Substitutions in a nanobody against a Photobacterium DUF1311 protein

The target was a DUF1311 domain-containing protein from Photobacterium.

Target sequence: MSKLLTNVTLATAFLVPVFFSYANAAEPAGNSIVVQSCVENQNLDEQGLIHCYQQAEMTAKDQVFNLSGQGEHYKTSINKRCQQLEVQLKSNTTLIKSEKAAKIAACYANGWSNARDEVLNEKY

Starting nanobody, numbered sequentially along the chain: QVQLVESGGGLVQAGGSLRLSCAASGYISAIFAIGWFRQAPGKEREGVAAMDFVTDSTLYADSVKGRFTISRDKGKNTVYLQMDSLKPEDTATYYCAAQVGYGPGAKYRHWGQGTQVTVSS

Structure prediction before any mutation:
Amino acid sequence: MSKLLTNVTLATAFLVPVFFSYANAAEPAGNSIVVQSCVENQNLDEQGLIHCYQQAEMTAKDQVFNLSGQGEHYKTSINKRCQQLEVQLKSNTTLIKSEKAAKIAACYANGWSNARDEVLNEKY
Amino acid sequence: QVQLVESGGGLVQAGGSLRLSCAASGYISAIFAIGWFRQAPGKEREGVAAMDFVTDSTLYADSVKGRFTISRDKGKNTVYLQMDSLKPEDTATYYCAAQVGYGPGAKYRHWGQGTQVTVSS
Repeated sequence: MSKLLTNVTLATAFLVPVFFSYANAAEPAGNSIVVQSCVENQNLDEQGLIHCYQQAEMTAKDQVFNLSGQGEHYKTSINKRCQQLEVQLKSNTTLIKSEKAAKIAACYANGWSNARDEVLNEKY
Repeated sequence: QVQLVESGGGLVQAGGSLRLSCAASGYISAIFAIGWFRQAPGKEREGVAAMDFVTDSTLYADSVKGRFTISRDKGKNTVYLQMDSLKPEDTATYYCAAQVGYGPGAKYRHWGQGTQVTVSS
């Protein structure tokens, strides 16, 4: 260990890179409540989990477009992030197809649910 | 539901080694990353090591680089923390946690119960 860093700098750098693909060292706002409810539902199989994510995506996307003029802006940023995830998953050799499908669905569900929350916070 | 259970903690002399296990169950396909965290009495919890399940990349806190190694079982439901060259300052309760969200603001929201590691001089 050659360079001594401050505890604040080390903790900040560790938290941000550990969460791969995103740059927030503080405790992030996290998953939307809707996405979290999918994960916490004990009665779903894997296809049910994917369906739950897809329903959350569709609902939140409709709400963003109905509540805001920024629907296309959110669509562009969410597609960019989740298409980057899809590229990374294509290179992955340890996950099976259904696991990859679940992660892709979660990306879109989380993206649109967070966009909805942002739109609601700005309006109200 | 995602559930995590740690095991493998114990008492060890400085310079010794331990291997912690984090067994995951439930919606394994929802897990984007597993991280190891530790907390000594009276101190804030800190990140130790993590594995990204999309890229299989690993990351370590500077204080443990070269001494600790995170790995994943081929069966895919267990993540390990191999701890070598242990020091008294490594004494803490060690937790594994899972990140199930993706994108800005994702958090480690699923936590195990913790396992105690005590390193005596």

Every structure and effect described here came from computed predictions and comparisons between them, and none was measured.

The first variant carried K107Y in the binder's CDR3, where Lys107 had rested against the target's Pro28 and Ala29. The substitution was predicted to leave binding essentially unchanged. Tyr107 lay against target Glu27 instead, and the nanobody shifted, its Arg109 gaining a hydrogen bond to target Ser32. One set of contacts had apparently replaced another of similar worth, and the starting design remained the reference, the best design so far.

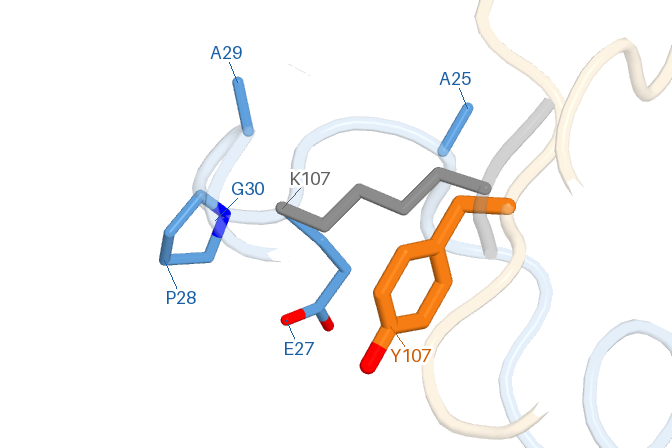
K107Y near target Glu27, Pro28 and Ala29, with the old side chain in gray, the new one in orange and target residues in blue. Dashes in these pictures mark polar contacts in a single prediction; a bond that most other predictions lack is treated as absent in the text.

The next variant combined V54I in CDR2 with G101N and K107R in CDR3. Val54 had nestled against target Leu85, Gln88 and Leu89, its backbone hydrogen-bonded to Asn92. Gly101 had grazed target Asn31, and Lys107 had met Pro28 and Ala29. The variant's predicted grip on the target loosened. In a shifted pose, Ile54 added target Lys103 to its contacts and Asn101 reached target Asn110, while Arg107 only skimmed the surface. These contacts did not clearly explain the decline, and the reference stayed.

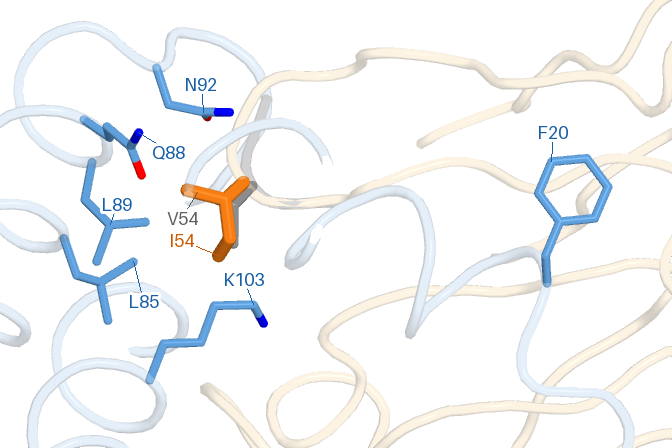
V54I beside target Leu85, Gln88, Leu89, Asn92 and Lys103.

D56V in CDR2 was then tried with Y102G and A106G in CDR3. Asp56 and Ala106 had made only glancing contact, whereas Tyr102 had pressed against target Arg81, Leu85 and Cys107, with a backbone hydrogen bond to Asn110. With these substitutions, the modelled association seemed to deteriorate sharply. No reliable arrangement of the complex emerged, and the variant was dropped. Losing the aromatic ring was a plausible cause, though two new glycines could also have made the loop too flexible.

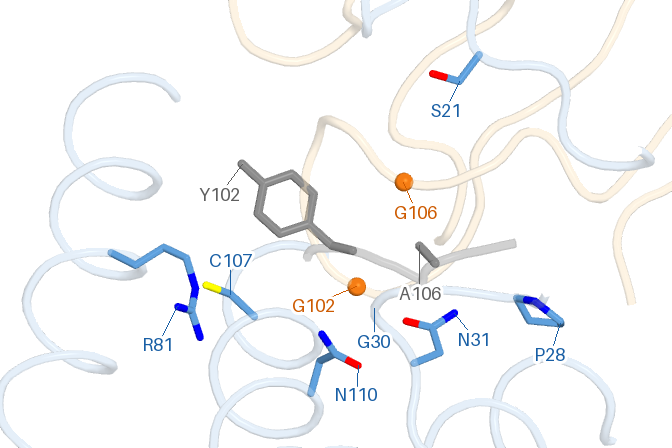
Y102G and A106G with target Asn31, Arg81, Cys107 and Asn110.

Another variant joined F32G in CDR1 to G103L and Y108V in CDR3. Phe32 had sat among target Leu85, Lys103 and Ala106, Gly103 had brushed target Tyr22 and Arg81, and Tyr108 had leaned on target Phe19. In silico, affinity declined steeply relative to the reference, which was kept. The nanobody could not be placed with confidence. Removing Phe32 probably emptied a hydrophobic spot between target helices, but its effect could not be separated from the other two.

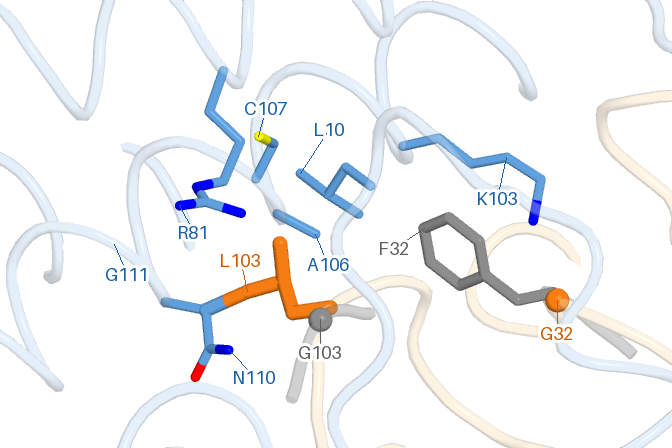
G103L and F32G with target Arg81, Lys103, Ala106 and Asn110.

Next came I31W alone, at a CDR1 residue whose backbone had hydrogen-bonded to target Lys103. This substitution worsened predicted binding greatly and was discarded. No trustworthy pose remained to inspect. The bulky indole may have been incompatible with the loop shape that presented this backbone to the target.

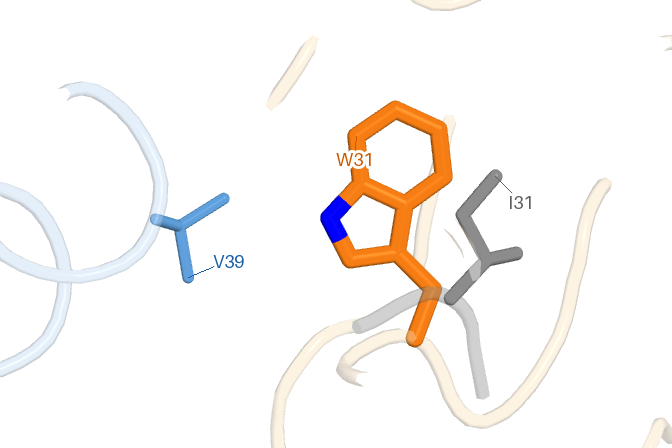
I31W near target Val39.

L59I in CDR2 was paired with K107F. Leu59 had lacked a consistent partner, while Lys107 had lain on target Pro28 and Ala29. In this variant, predicted recognition of the target was about equal to that of the reference. The nanobody moved, bringing Ile59 onto target Val16 and Phe19, while Phe107 kept Pro28. Binder Ser29 and Val54 also picked up target Glu46 and Lys103, respectively. The extra contacts brought no evident benefit, and neither substitution was retained.

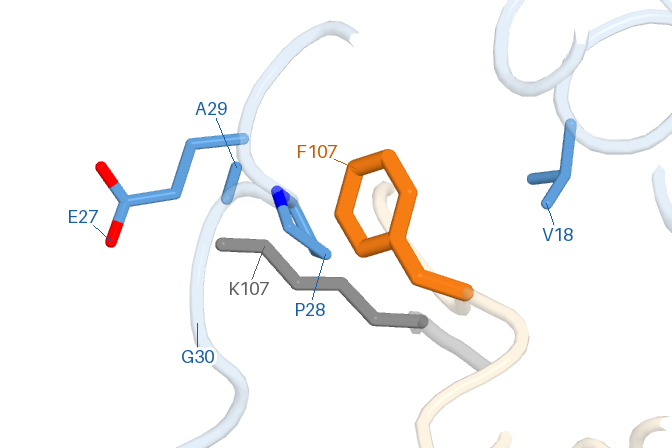
K107F near target Glu27, Pro28 and Ala29.

Y27L altered a CDR1 tyrosine that had lain against target Val39, Asn41, Leu44 and Leu49 and hydrogen-bonded to the backbones of Asn41 and Leu44. The substitution was predicted to strengthen binding, and this variant became the reference. Leu27 gave up those hydrogen bonds and settled among target Val39, Leu44, Asp45 and Leu49. As the pose adjusted, binder Ser29 reached target Glu46 and binder Ala30 reached target Val39. A smaller aliphatic side chain probably suited this largely hydrophobic patch and let the neighboring loop residues approach.

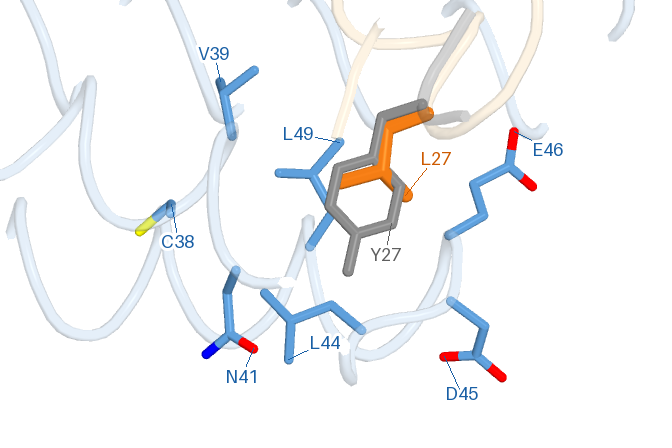
Y27L among target Val39, Asn41, Leu44, Asp45 and Leu49.

On that background came S29D in CDR1 with G103Q and R109H in CDR3. Ser29 had touched target Glu46 and Glu99, hydrogen-bonding to Glu46 and, through its backbone, to target Lys103. Gly103 and Arg109 had scarcely reached the target. The computed grip loosened drastically, and the reference stood. There was no dependable pose, but an aspartate between two target glutamates would be expected to suffer charge repulsion, one possible cause among the three changes.

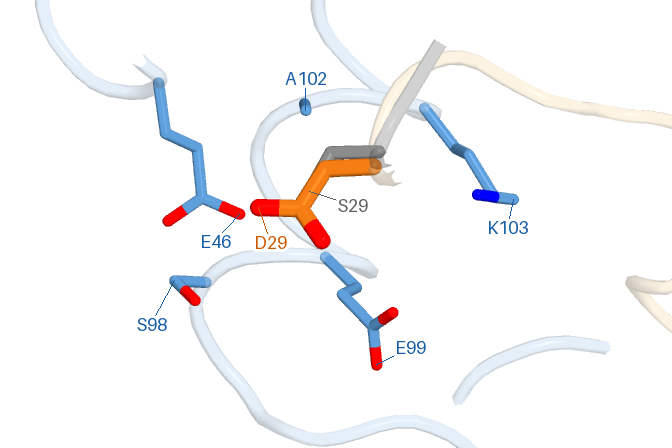
S29D, overlaid on the earlier design's pose, near target Glu46, Glu99 and Lys103.

S29N was then combined with F53M and V54D in CDR2. Ser29 had sat by the same glutamates, Val54 had lain against target Leu85, Gln88 and Leu89, and the backbones of Phe53 and Val54 had both bonded to target Asn92. With this set, the predicted association seemed to deteriorate severely. The complex again lacked a credible arrangement, and the set was rejected. Pushing a carboxylate against two leucines was probably costly, and asparagine may have crowded the space that serine had filled.

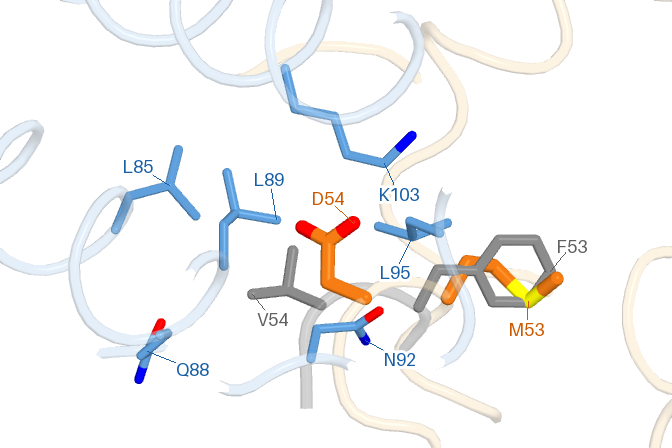
V54D and F53M, overlaid on the earlier design's pose, near target Leu85, Leu89 and Asn92.

The following variant carried S29G, Y102F and R109P. Ser29 had engaged target Glu46, Glu99 and Lys103, Tyr102 had covered target Arg81, Leu85 and Cys107, and Arg109 had grazed target Asn31 and Gln36. In silico, affinity declined relative to the reference, so none was kept. In the altered pose, Gly29 made only backbone hydrogen bonds, to target Glu46 and Lys103, and Phe102 met target Phe14, Cys107 and Asn110. Binder Ile28 gained a backbone bond to target Glu46, while binder His110 lost its bond to target Gln36. Reduced packing at position 29 may have contributed, as may proline's constraint on CDR3.

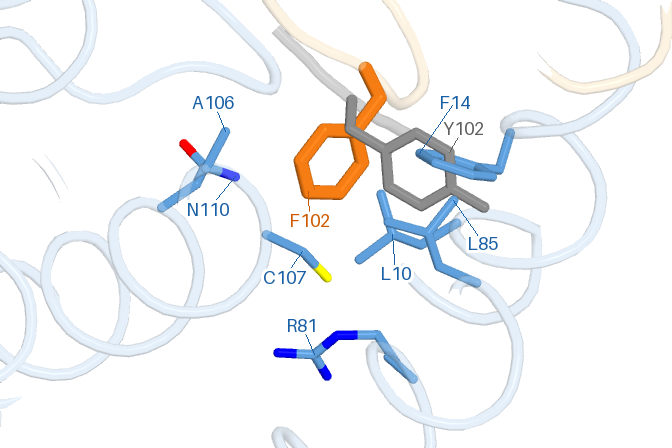
Y102F among target Phe14, Arg81, Leu85, Cys107 and Asn110.

D56Y in CDR2 came together with V100T in CDR3. Asp56 had hydrogen-bonded to target Thr94, and Val100 had rested on target Val39. The pair improved predicted binding, and both entered the reference. Tyr56 now leaned on Thr94, Thr100 kept Val39, and binder Arg109 settled against target Gln36, although hydrogen bonds from binder Phe53 and His110 were lost. The ring may have offered the target loop more surface while threonine preserved valine's branched shape, but neither substitution could be credited alone.

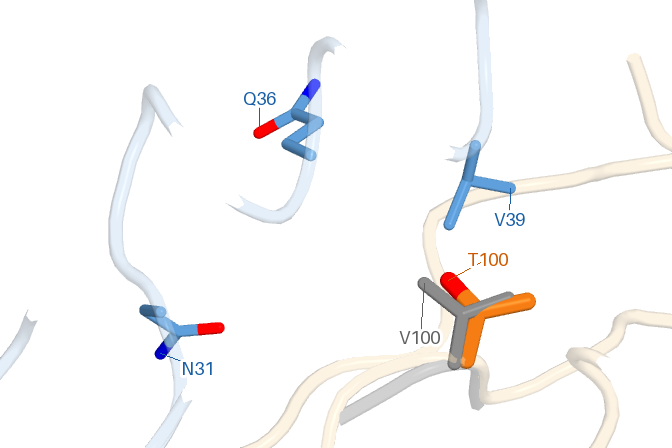
V100T near target Asn31, Gln36 and Val39.

L27F and I28N in CDR1 were next tried with G103S. Leu27 had occupied the patch of target Val39, Leu44, Asp45 and Leu49, while Ile28 and Gly103 had made only faint contact. Predicted recognition was far poorer than in the reference, which stayed in place. Ser103 gained a hydrogen bond to target Asn114, but the nanobody shifted and Phe27 lost Val39. Binder Gln1 also lost its backbone bond to that valine, and Ser29 its packing against target Glu46. The changes in CDR1 had plausibly unseated this edge of the interface.

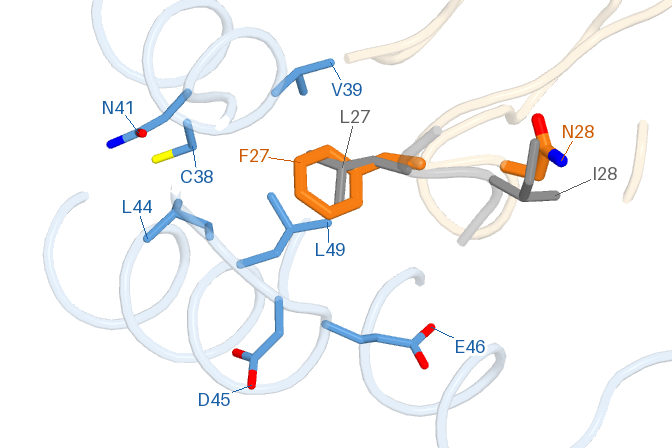
L27F and I28N near target Val39, Leu44, Glu46 and Leu49.

F53H changed a CDR2 residue that by then only brushed target Asn92, Leu95 and Lys103. It left computed binding about the same and was not adopted. His53 skimmed the same residues, while binder Tyr56 gained a hydrogen bond to target Asn92 and binder Leu59 met target Val16. The side chain at position 53 apparently contributed little.

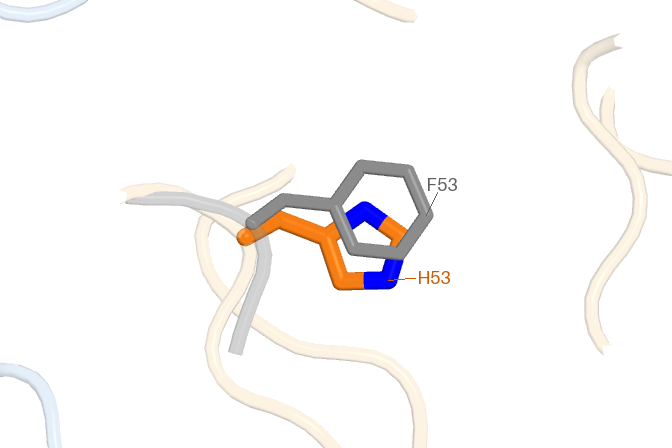
F53H, with no target residue close enough to be drawn.

F53D was then paired with Y56F, replacing that lightly engaged phenylalanine and the tyrosine lying on target Thr94. The modelled grip neither tightened nor loosened appreciably, and the reference was unchanged. Asp53 formed a salt bridge with target Lys103, and Phe56 touched target Asn92 and Thr94. The salt bridge may only have repaid the cost of stripping water from its charges, and the tyrosine hydroxyl appeared dispensable in this pairing.

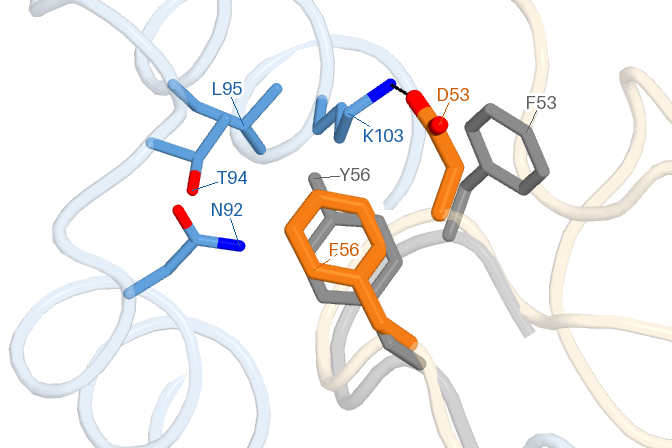
Y56F and F53D with target Asn92, Thr94, Leu95 and Lys103.

Another variant combined L27F, S29T and Y108V. Leu27 had filled the patch around target Leu44, Ser29 had bonded to target Glu46, and Tyr108 had rested on target Val16. With these substitutions, the computed association seemed to deteriorate, and they were set aside. Phe27 kept leucine's partners, but Thr29 lost Glu46. The shifted pose put Val108 on target Val18 and Phe19 and added other contacts with target Phe19 and Ala11. Those gains may have been too weak to offset the disturbance in CDR1.

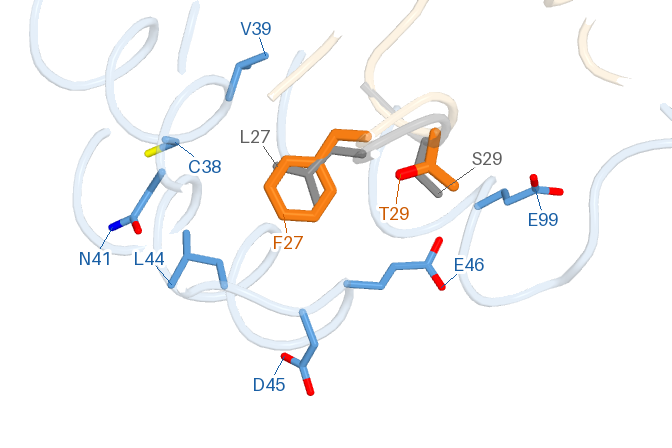
L27F and S29T near target Val39, Leu44, Glu46 and Glu99.

F53L was tried with G101D and G103L in CDR3. All three old residues had been marginal, with Phe53 near target Asn92, Leu95 and Lys103, Gly101 near target Asn110, and Gly103 near target Ser21 and Arg81. In silico, affinity improved over the reference, and all three were carried forward. Leu53 and Asp101 made only light contact, whereas Leu103 lay against target Asn110 and Asn114. In the adjusted pose, binder Val54 reached target Lys103, and Tyr56 touched and hydrogen-bonded to target Asn92. Leucine may have filled space that glycine left empty, though its effect was not isolated. Its presence here suggested that the earlier G103L variant had suffered from its companion substitutions.

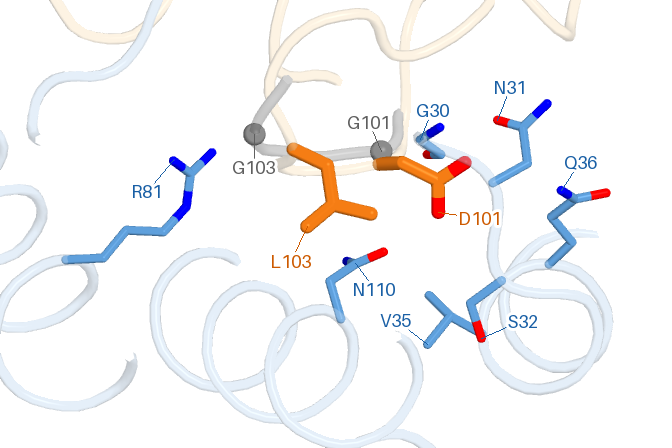
G103L and G101D near target Asn31, Ser32, Gln36, Arg81 and Asn110.

That variant was the best overall. It carried Y27L, F53L, D56Y, V100T, G101D and G103L, had a confidently modelled interface, and was predicted to bind far better than the starting nanobody.

Final sequence: QVQLVESGGGLVQAGGSLRLSCAASGLISAIFAIGWFRQAPGKEREGVAAMDLVTYSTLYADSVKGRFTISRDKGKNTVYLQMDSLKPEDTATYYCAAQTDYLPGAKYRHWGQGTQVTVSS

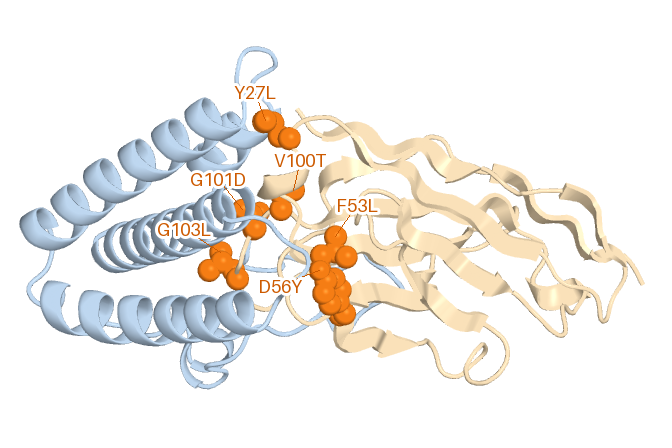
The whole final complex, with the target in pale blue, the binder in pale orange and side chains that differ from the start as orange spheres.

Taken together, the predictions favored a compact, closely fitted CDR1. Leucine at binder position 27, against target Val39, Leu44 and Leu49, was the only gain traced to a single substitution, and designs with an aromatic ring there fared worse. Serine appeared to suit position 29, where a small hydroxyl side chain could bond to target Glu46, although every replacement came with other changes. The best design also kept Ile31, with its backbone bond to target Lys103, and the ring of Phe32.

Elsewhere, the predictions favored a hydrophobic Val54 against target Leu85 and Leu89, and Tyr102 against target Arg81, Leu85 and Cys107. As parts of combinations, they also favored an aromatic residue at binder position 56 by target Asn92 and Thr94, threonine at 100 on target Val39, and leucine at 103 along target Asn110 and Asn114. Binder positions 53 and 107 tolerated varied side chains. The changes to avoid were tryptophan at 31 and, on the less direct evidence of combined substitutions, negative charge at 29 or 54 and glycine in place of the rings at 32 and 102.